# Mutating a helical minibinder against an Actinomycetes carrier domain

The starting design was a 90-residue minibinder that rested its first two helices against the target, a carrier domain-containing protein from Actinomycetes. All structures and effects on binding described here were computed, and none was measured.

Target sequence: MSEMNSAAVKTGQTTSEWDPPFEATIRPYLPFLSPDSPLTGDADLPDLGLDSVGSVELLAALETAYGVRFKDDALKLENFASPDLIWRTLQEKTEPDD

Starting binder: PSLEEFRRKVKEIIFEMIFVGEKLEKEGKGDPERVLRMFSQEAAKVAENEKDIEEIGEIFLELGKEKGVKNPEELAKRFAELVREAKKAQ

Folding the sequences together gives this model.
Amino acid sequence: MSEMNSAAVKTGQTTSEWDPPFEATIRPYLPFLSPDSPLTGDADLPDLGLDSVGSVELLAALETAYGVRFKDDALKLENFASPDLIWRTLQEKTEPDD
Amino acid sequence: PSLEEFRRKVKEIIFEMIFVGEKLEKEGKGDPERVLRMFSQEAAKVAENEKDIEEIGEIFLELGKEKGVKNPEELAKRFAELVREAKKAQ
């Protein structure tokens, strides 16, 4: 676990890089998440009410919020299973919007 | 899966795809190619071979005509192409 000290700085950026706009973009698509409850990185988004319509709409909302476009191989419903998965997909499988 | 189970799963995928596409079009956010791509990933999980992919295209054509989808033959062909592409990437 020697990675924890360098990972504490980078894990803080990796596991907590999402900022208020990311969570604020996701929350409207989660009707079963209480406004007072935190959204965790491993939250089961389908269990919180994210369906296929919501997933496609959320994908578009994220593109607008971040000025990006998801690559074709990112267009999988399973990538919307948790905030951590969405965040990783956003970082790894997007390109600047033209 | 049995032929009936295969057809049932495919119809569910296509019905949902049409619903999502229509909702996005009404909201001015339509992007049919991306909707087709996203749902082709789901269909690829059910398809085991080329015959399955051709059947998926035929089911799409049938349901697209029933639901009044524009250019259902062109979209059915495109969807089958995307399912084939998704299958190769698995």
């Amino acid at each position: 676990m020697s990675e924890m000290n360098s990972a504490a700085v980078k894990t803080g950026q990796t596991t907590s890089e999402w900022d208020p706009p990311f969570e604020a973009t996701i929350r409207p698509y989660l009707p079963f998440l209480s406004p007072d409850s935190p959204l965790t990185g491993d939250a089961d988004l389908p269990d919180l009410g994210l369906d296929s319509v919501g997933s496609v709409e959320l994908l578009a909302a994220l593109e607008t919020a971040y000025g990006v476009r998801f690559k074709d191989d990112a267009l999988k419903l399973e990538n919307f299973a948790s905030p951590d998965l969405i965040w990783r997909t956003l970082q790894e499988k997007t390109e600047p919007d033209d | 899966p049995s032929l009936e189970e295969f057809r049932r799963k495919v119809k569910e995928i296509i019905f949902e795809m049409i619903f999502v596409g229509e909702k996005l079009e009404k909201e001015g956010k339509g992007d049919p190619e991306r909707v087709l791509r996203m749902f082709s990933q789901e269909a690829a999980k059910v398809a085991e071979n080329e015959k399955d992919i051709e059947e998926i295209g035929e089911i799409f054509l049938e349901l697209g005509k029933e639901k009044g989808v524009k250019n259902p033959e062109e979209l059915a062909k495109r969807f089958a192409e995307l399912v084939r592409e998704a299958k190769k990437a698995q």

Binder helix 1 lay over the target's helical residues S52, V53, V56 and E57, with a hydrogen bond from binder E16 to S52 and a salt bridge from binder K23 to E57. On helix 2, M38 reached a hydrophobic patch formed by the target's V56, L59, L75, L77 and F80. Around it, binder R34, R37 and K45 paired with target E63, D72 and E78, respectively.

Each mutant of the binder was made from, and compared with, the best design up to that point, called the current lead.

## 1. F19->I

F19->I left predicted binding essentially unchanged. On helix 1, the phenylalanine had packed against target V53, whereas isoleucine made no lasting contact. That contact appeared dispensable, and the starting design remained the current lead.

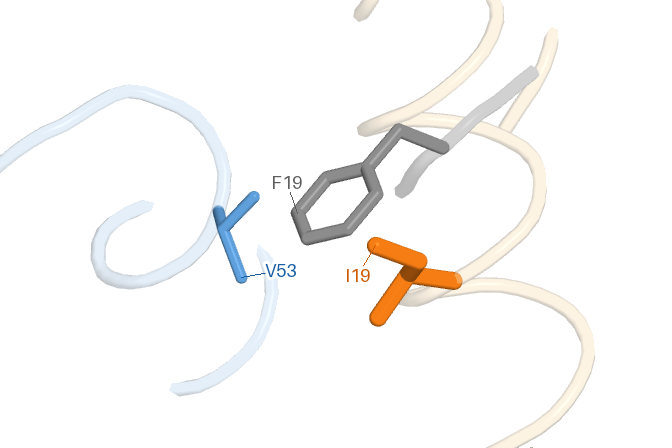
F19->I beside target V53, with the old side chain in gray, the new one in orange and the target in blue. Only one of the repeated predictions is pictured each time, with dashes for its possible hydrogen bonds; the text counts only contacts that most of the models share.

## 2. K23->P

The K23->P mutant was a poorer predicted binder and was dropped. The lysine had rested on target V53 and paired with E57, but the mutant could not be placed reliably. Proline lacks both the charge and a backbone NH, so it may have disturbed helix 1 as well as removing the salt bridge.

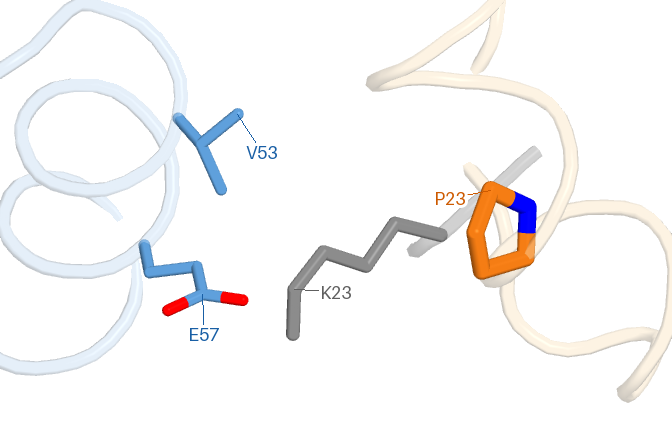
K23->P laid onto the earlier design's pose, with target V53 and E57.

## 3. D31->M

With D31->M, predicted binding stayed about the same. This loop aspartate had no persistent partner, and methionine only grazed target A60, probably burying too little surface to matter. The current lead was kept.

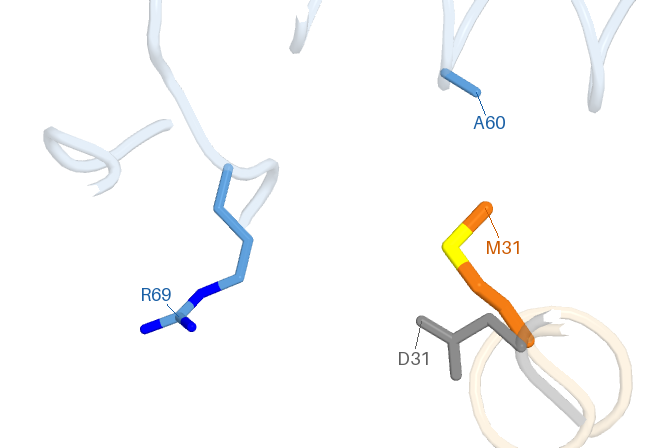
D31->M near target A60 and R69.

## 4. E16->T + E27->Q + R34->I

E16->T + E27->Q + R34->I was expected to reduce affinity sharply and was discarded. No dependable pose emerged. On helix 1, E16 had hydrogen-bonded to target S52, while E27 sat near the like-charged target E57. On helix 2, R34 had paired with target E63 and packed on L75. Any relief from neutralizing E27 was apparently outweighed, but the loss could not be assigned to one mutation.

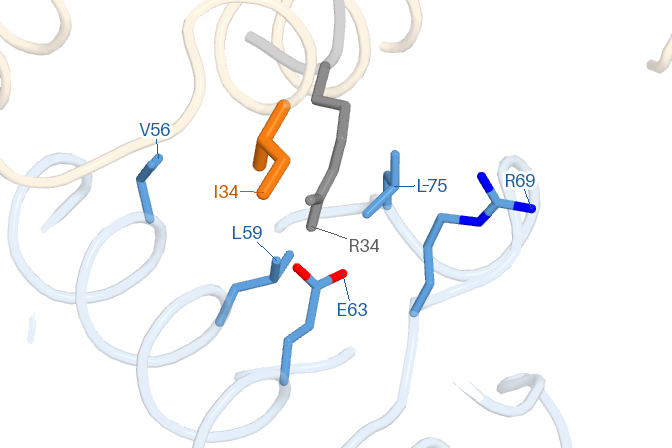
R34->I with target V56, L59, E63, R69 and L75.

## 5. M38->I

M38->I improved predicted binding and became the current lead. At the center of helix 2, isoleucine kept methionine's packing on target V56, L75 and L77 but no longer reached L59 or F80. Binder V20 gained contact with target E57 and binder F39 with V53, while E16 lost its hydrogen bond and F19 its packing. Binder E33 also came near the like-charged target D72.

A shorter, stiffer, branched side chain may have let the helices settle better against the target. Reaching more of the patch was evidently not the deciding factor.

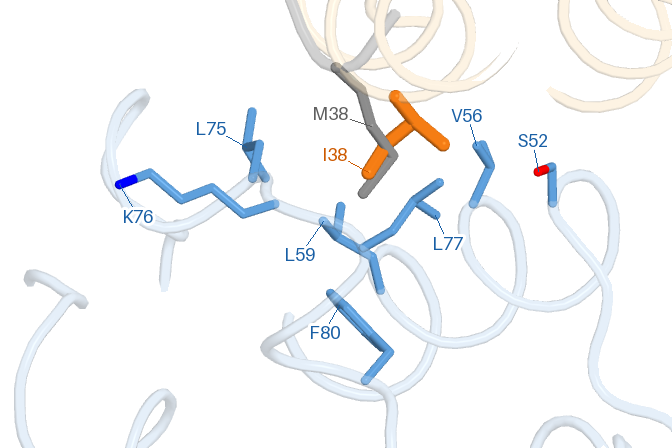
M38->I among target S52, V56, L59, L75, K76, L77 and F80.

## 6. E16->D + V35->Y + E42->L

Predicted binding was little changed by E16->D + V35->Y + E42->L, so the current lead stood. D16 still packed on target V53, and Y35 on helix 2 rested against V56, which valine had only brushed. Further along that helix, L42 kept glutamate's packing on target L77 but could not reproduce its hydrogen bond to S52. Binder F19 regained target V53, while binder R34 and Q41 lost packing on L75 and L77, respectively. Gains and losses may have canceled.

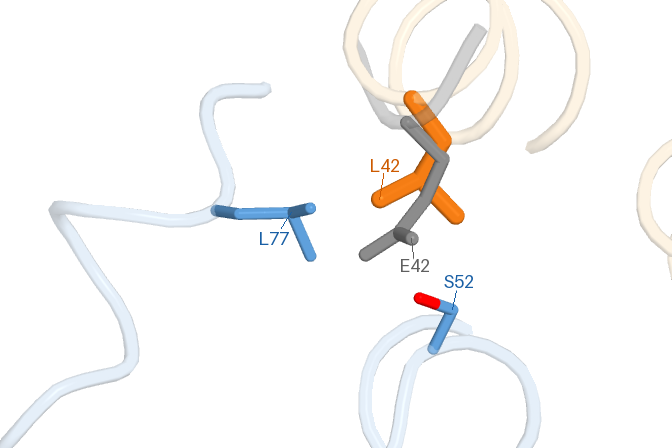
E42->L beside target S52 and L77.

## 7. E42->G

E42->G reduced predicted binding and was set aside. Glycine gave up both the hydrogen bond to target S52 and the packing on L77. The pose shifted: binder V20 moved from target V56 and E57 to S52, and binder E16 hydrogen-bonded to S52. The side chain at 42 may have helped hold the binder in register, and glycine could also have loosened helix 2.

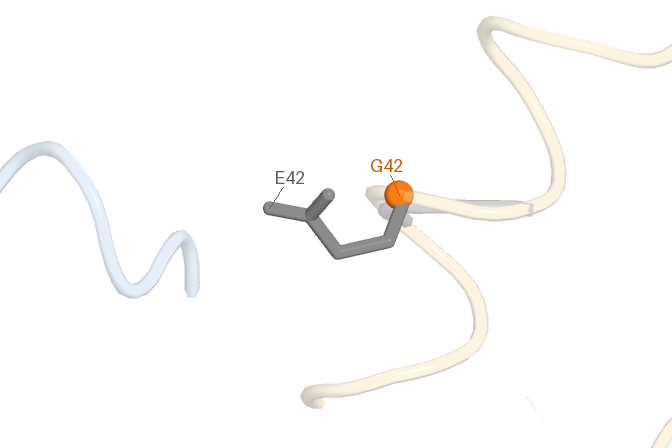
E42->G with the old binder laid onto the new pose and no target residue close enough to draw.

## 8. Q41->M

Q41->M gave a poorer predicted binder and was not kept. In the current lead, this helix 2 glutamine hydrogen-bonded to the backbone of target L75 and L77 and packed on K76 and L77. Methionine retained only the K76 contact. Binder R37 and F39 also lost packing, and a salt bridge from binder K45 to target E78 did not compensate. The target's exposed backbone seemed to need a polar partner such as an amide.

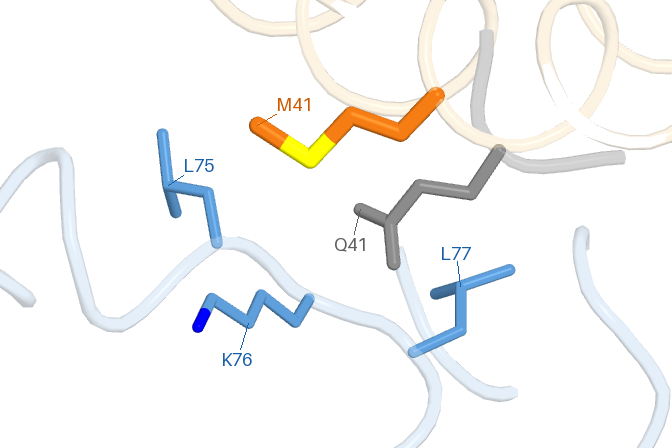
Q41->M against target L75, K76 and L77.

## 9. D31->Y + R34->L + F39->L

D31->Y + R34->L + F39->L was expected to lower affinity, leaving the current lead in place. Binder D31 by now formed a salt bridge with target R69, which tyrosine lost. L34 packed on target V56, L59, A60 and L75, but gave up arginine's salt bridge to E63 and hydrogen bond to the F70 backbone. On helix 2, L39 touched only target S52, where phenylalanine had also covered V53 and V56. The added packing at 34 did not offset the combined losses, whose individual costs remained unknown.

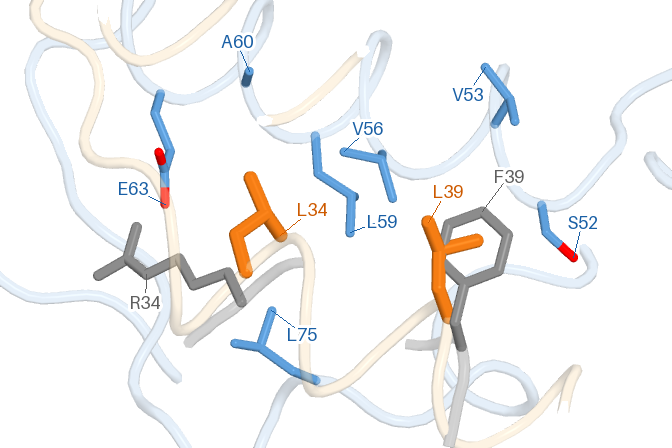
R34->L and F39->L with target S52, V53, V56, L59, A60, E63 and L75.

## 10. E16->Y

E16->Y was a much poorer predicted binder and was rejected. The glutamate had simply packed on target V53, yet the mutant had no well-defined pose. That modest contact did not explain so large an effect. Since aspartate had been tolerated in mutant 6, the ring's bulk or the missing negative charge may have been responsible.

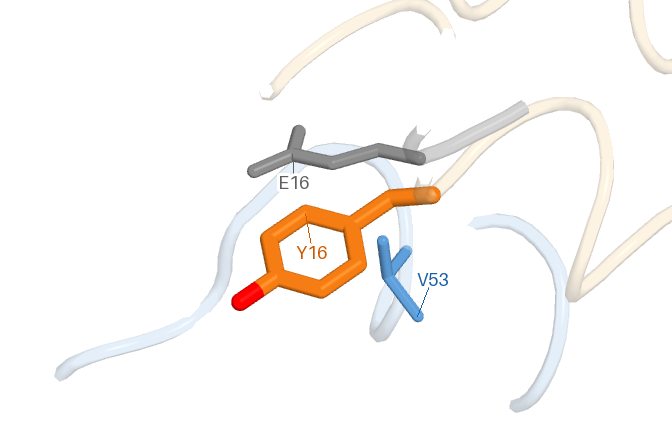
E16->Y next to target V53.

## 11. R37->A

Predicted binding fell with R37->A, which was not carried forward. This helix 2 arginine had formed a salt bridge with target D72 and lain against D72 and L75. Alanine scarcely reached L75, and binder Q41 lost its hydrogen bond to that residue's backbone. Arginine probably suited the site by offering a charged tip to the acid and an aliphatic stem to the leucine.

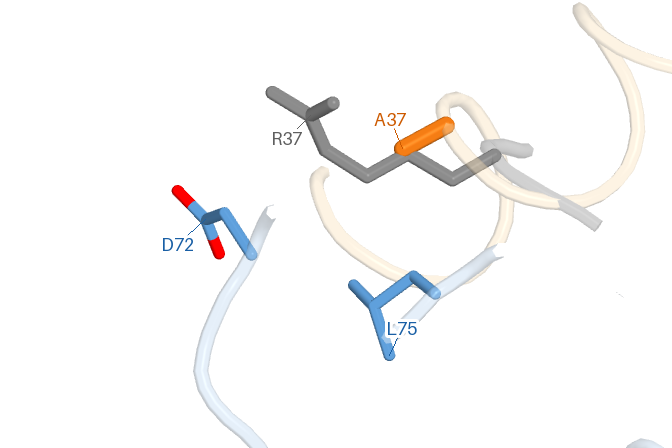
R37->A with target D72 and L75.

## 12. E42->M

E42->M greatly reduced predicted binding, and the current lead was retained. Methionine touched target S52 without hydrogen-bonding to it and no longer packed on L77. Binder I38 also lost target L77, although binder E16 gained a hydrogen bond to S52. Leucine, tolerated in mutant 6, had preserved the L77 contact, so losing both of glutamate's interactions may have been the problem. The contacts did not show why methionine fared worse than glycine.

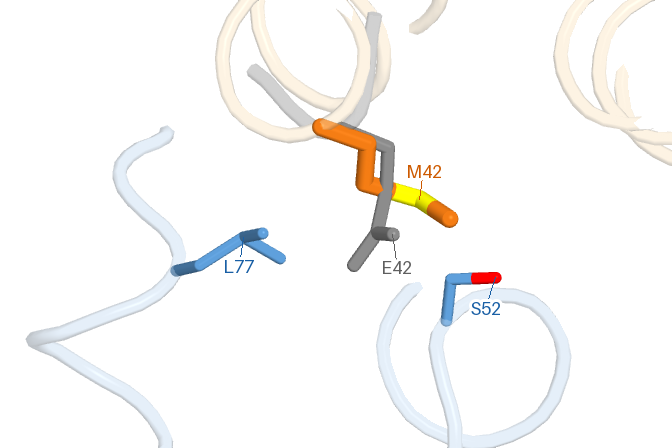
E42->M beside target S52 and L77.

## 13. P1->M + I14->S + E42->D

P1->M + I14->S + E42->D was a better predicted binder, and all three mutations entered the current lead. Neither position 1, at the N-terminus, nor position 14, in helix 1, had a stable target contact before or after. D42 kept the hydrogen bond to target S52 while giving up packing on L77. A shorter carboxylate might hold that bond with less flexibility, but indirect effects from the other mutations could not be excluded.

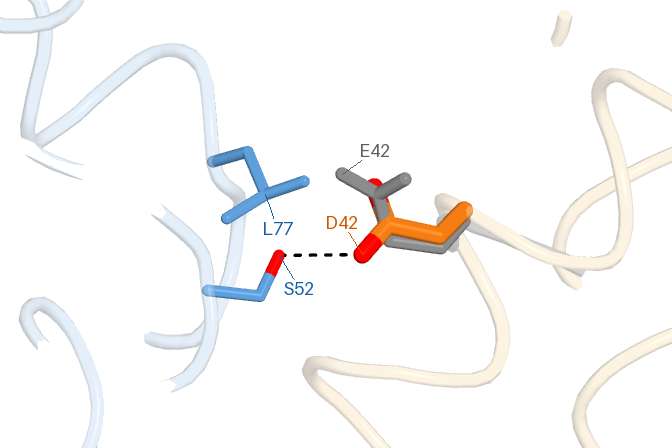
E42->D with target S52 and L77.

## 14. N49->S

N49->S made no appreciable difference to predicted binding and was not adopted. Neither side chain engaged the target from this loop, consistent with a conservative exchange outside the interface.

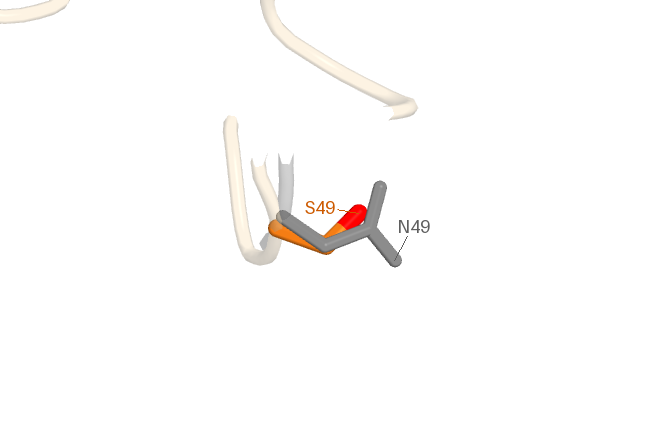
N49->S, with no target residue close enough to draw.

## 15. E16->L + F19->L + V20->M

E16->L + F19->L + V20->M was expected to weaken affinity greatly and was discarded. The altered helix 1 face yielded no trustworthy pose. Previously, E16 had packed on target V53, F19 had skimmed it, and V20 had fitted against V53, V56 and E57. Methionine may have crowded that spot, but the mutant also lacked the acid at 16, so the cause was unresolved.

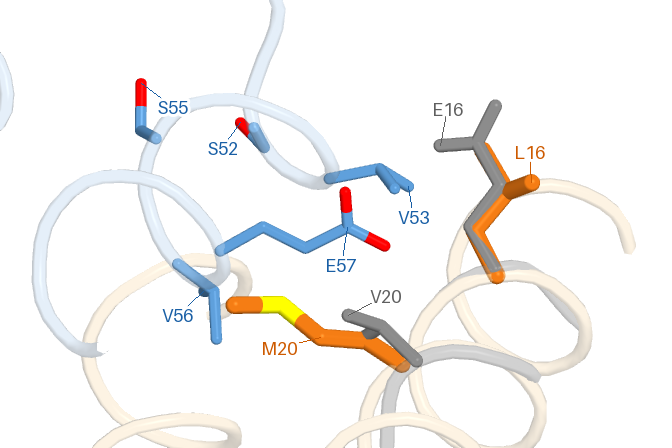
V20->M and E16->L laid onto the earlier design's pose, with target S52, V53, S55, V56 and E57.

## 16. K29->R + R34->G + Q41->E

Predicted binding dropped steeply with K29->R + R34->G + Q41->E, and the current lead stayed. The mutant's placement was uncertain. Loop residue K29 had only brushed target A60 and T64, making the other mutations likelier causes. Glycine removed the side chain that met target E63 and L75, while glutamate at 41 could not donate hydrogen bonds to the target backbone as glutamine could.

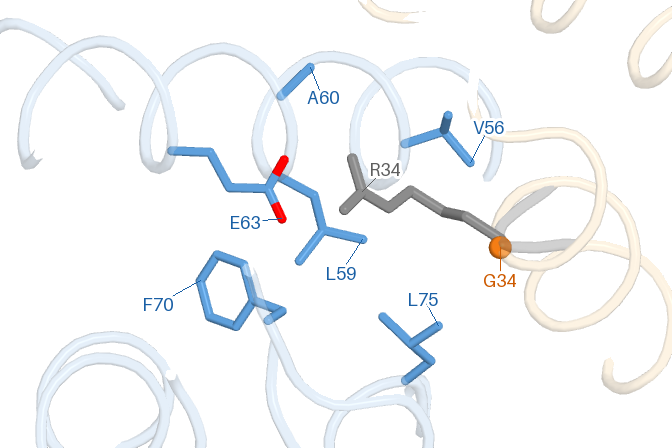
R34->G laid onto the earlier design's pose, with target V56, L59, A60, E63, F70 and L75.

## 17. R34->K

R34->K was expected to enhance affinity and became the current lead. Lysine lost the salt bridge to target E63 and remained near the like-charged R69, but packed on L59 and F70 as well as L75. Its slimmer chain may have fitted this hydrophobic edge better while preserving the positive charge. Isoleucine, leucine and glycine here had all appeared in poorer predicted binders, though always alongside other mutations.

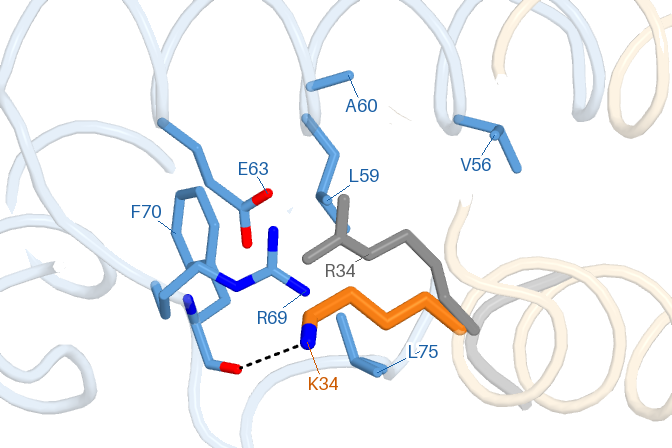
R34->K among target V56, L59, A60, E63, R69, F70 and L75.

## The final design and the target's preferences

The best design was mutant 17, carrying P1->M + I14->S + R34->K + M38->I + E42->D. It was a far better predicted binder than the starting design, with a confidently modelled interface.

Final binder: MSLEEFRRKVKEISFEMIFVGEKLEKEGKGDPEKVLRIFSQDAAKVAENEKDIEEIGEIFLELGKEKGVKNPEELAKRFAELVREAKKAQ

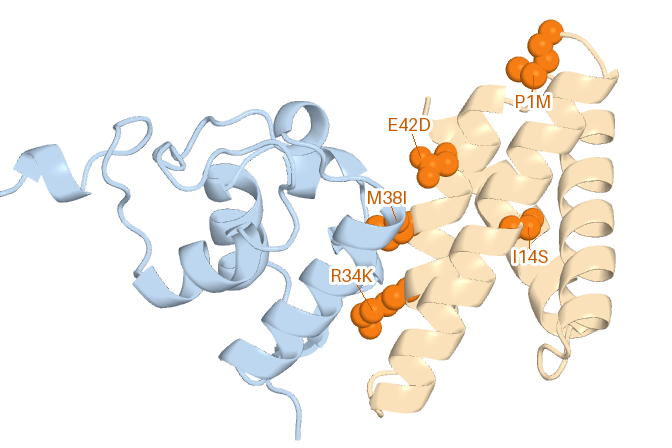
The final complex, with the target in pale blue, the binder in pale orange and the side chains that differ from the start as orange spheres.

The predictions favored a compact hydrophobic center, with binder I38 against target V56, L75 and L77. Binder V20 and F39 covered target V53 and V56 alongside it, though neither was mutated alone.

Around that center, they favored an amide at binder position 41 for the backbone of target L75 and L77, arginine at 37 for target D72, and lysine at 34 along target L59, F70 and L75. The best design also had a short acid at 42 for target S52, an acid at 16 beside target V53, and salt bridges from binder K23 and D31 to target E57 and R69.

The predictions argued against proline at binder position 23, tyrosine at 16, alanine at 37, methionine at 41, and glycine or methionine at 42. Positions 19 and 49 tolerated the substitutions tried. Replacing the polar residues around the center with hydrophobic ones never improved predicted binding.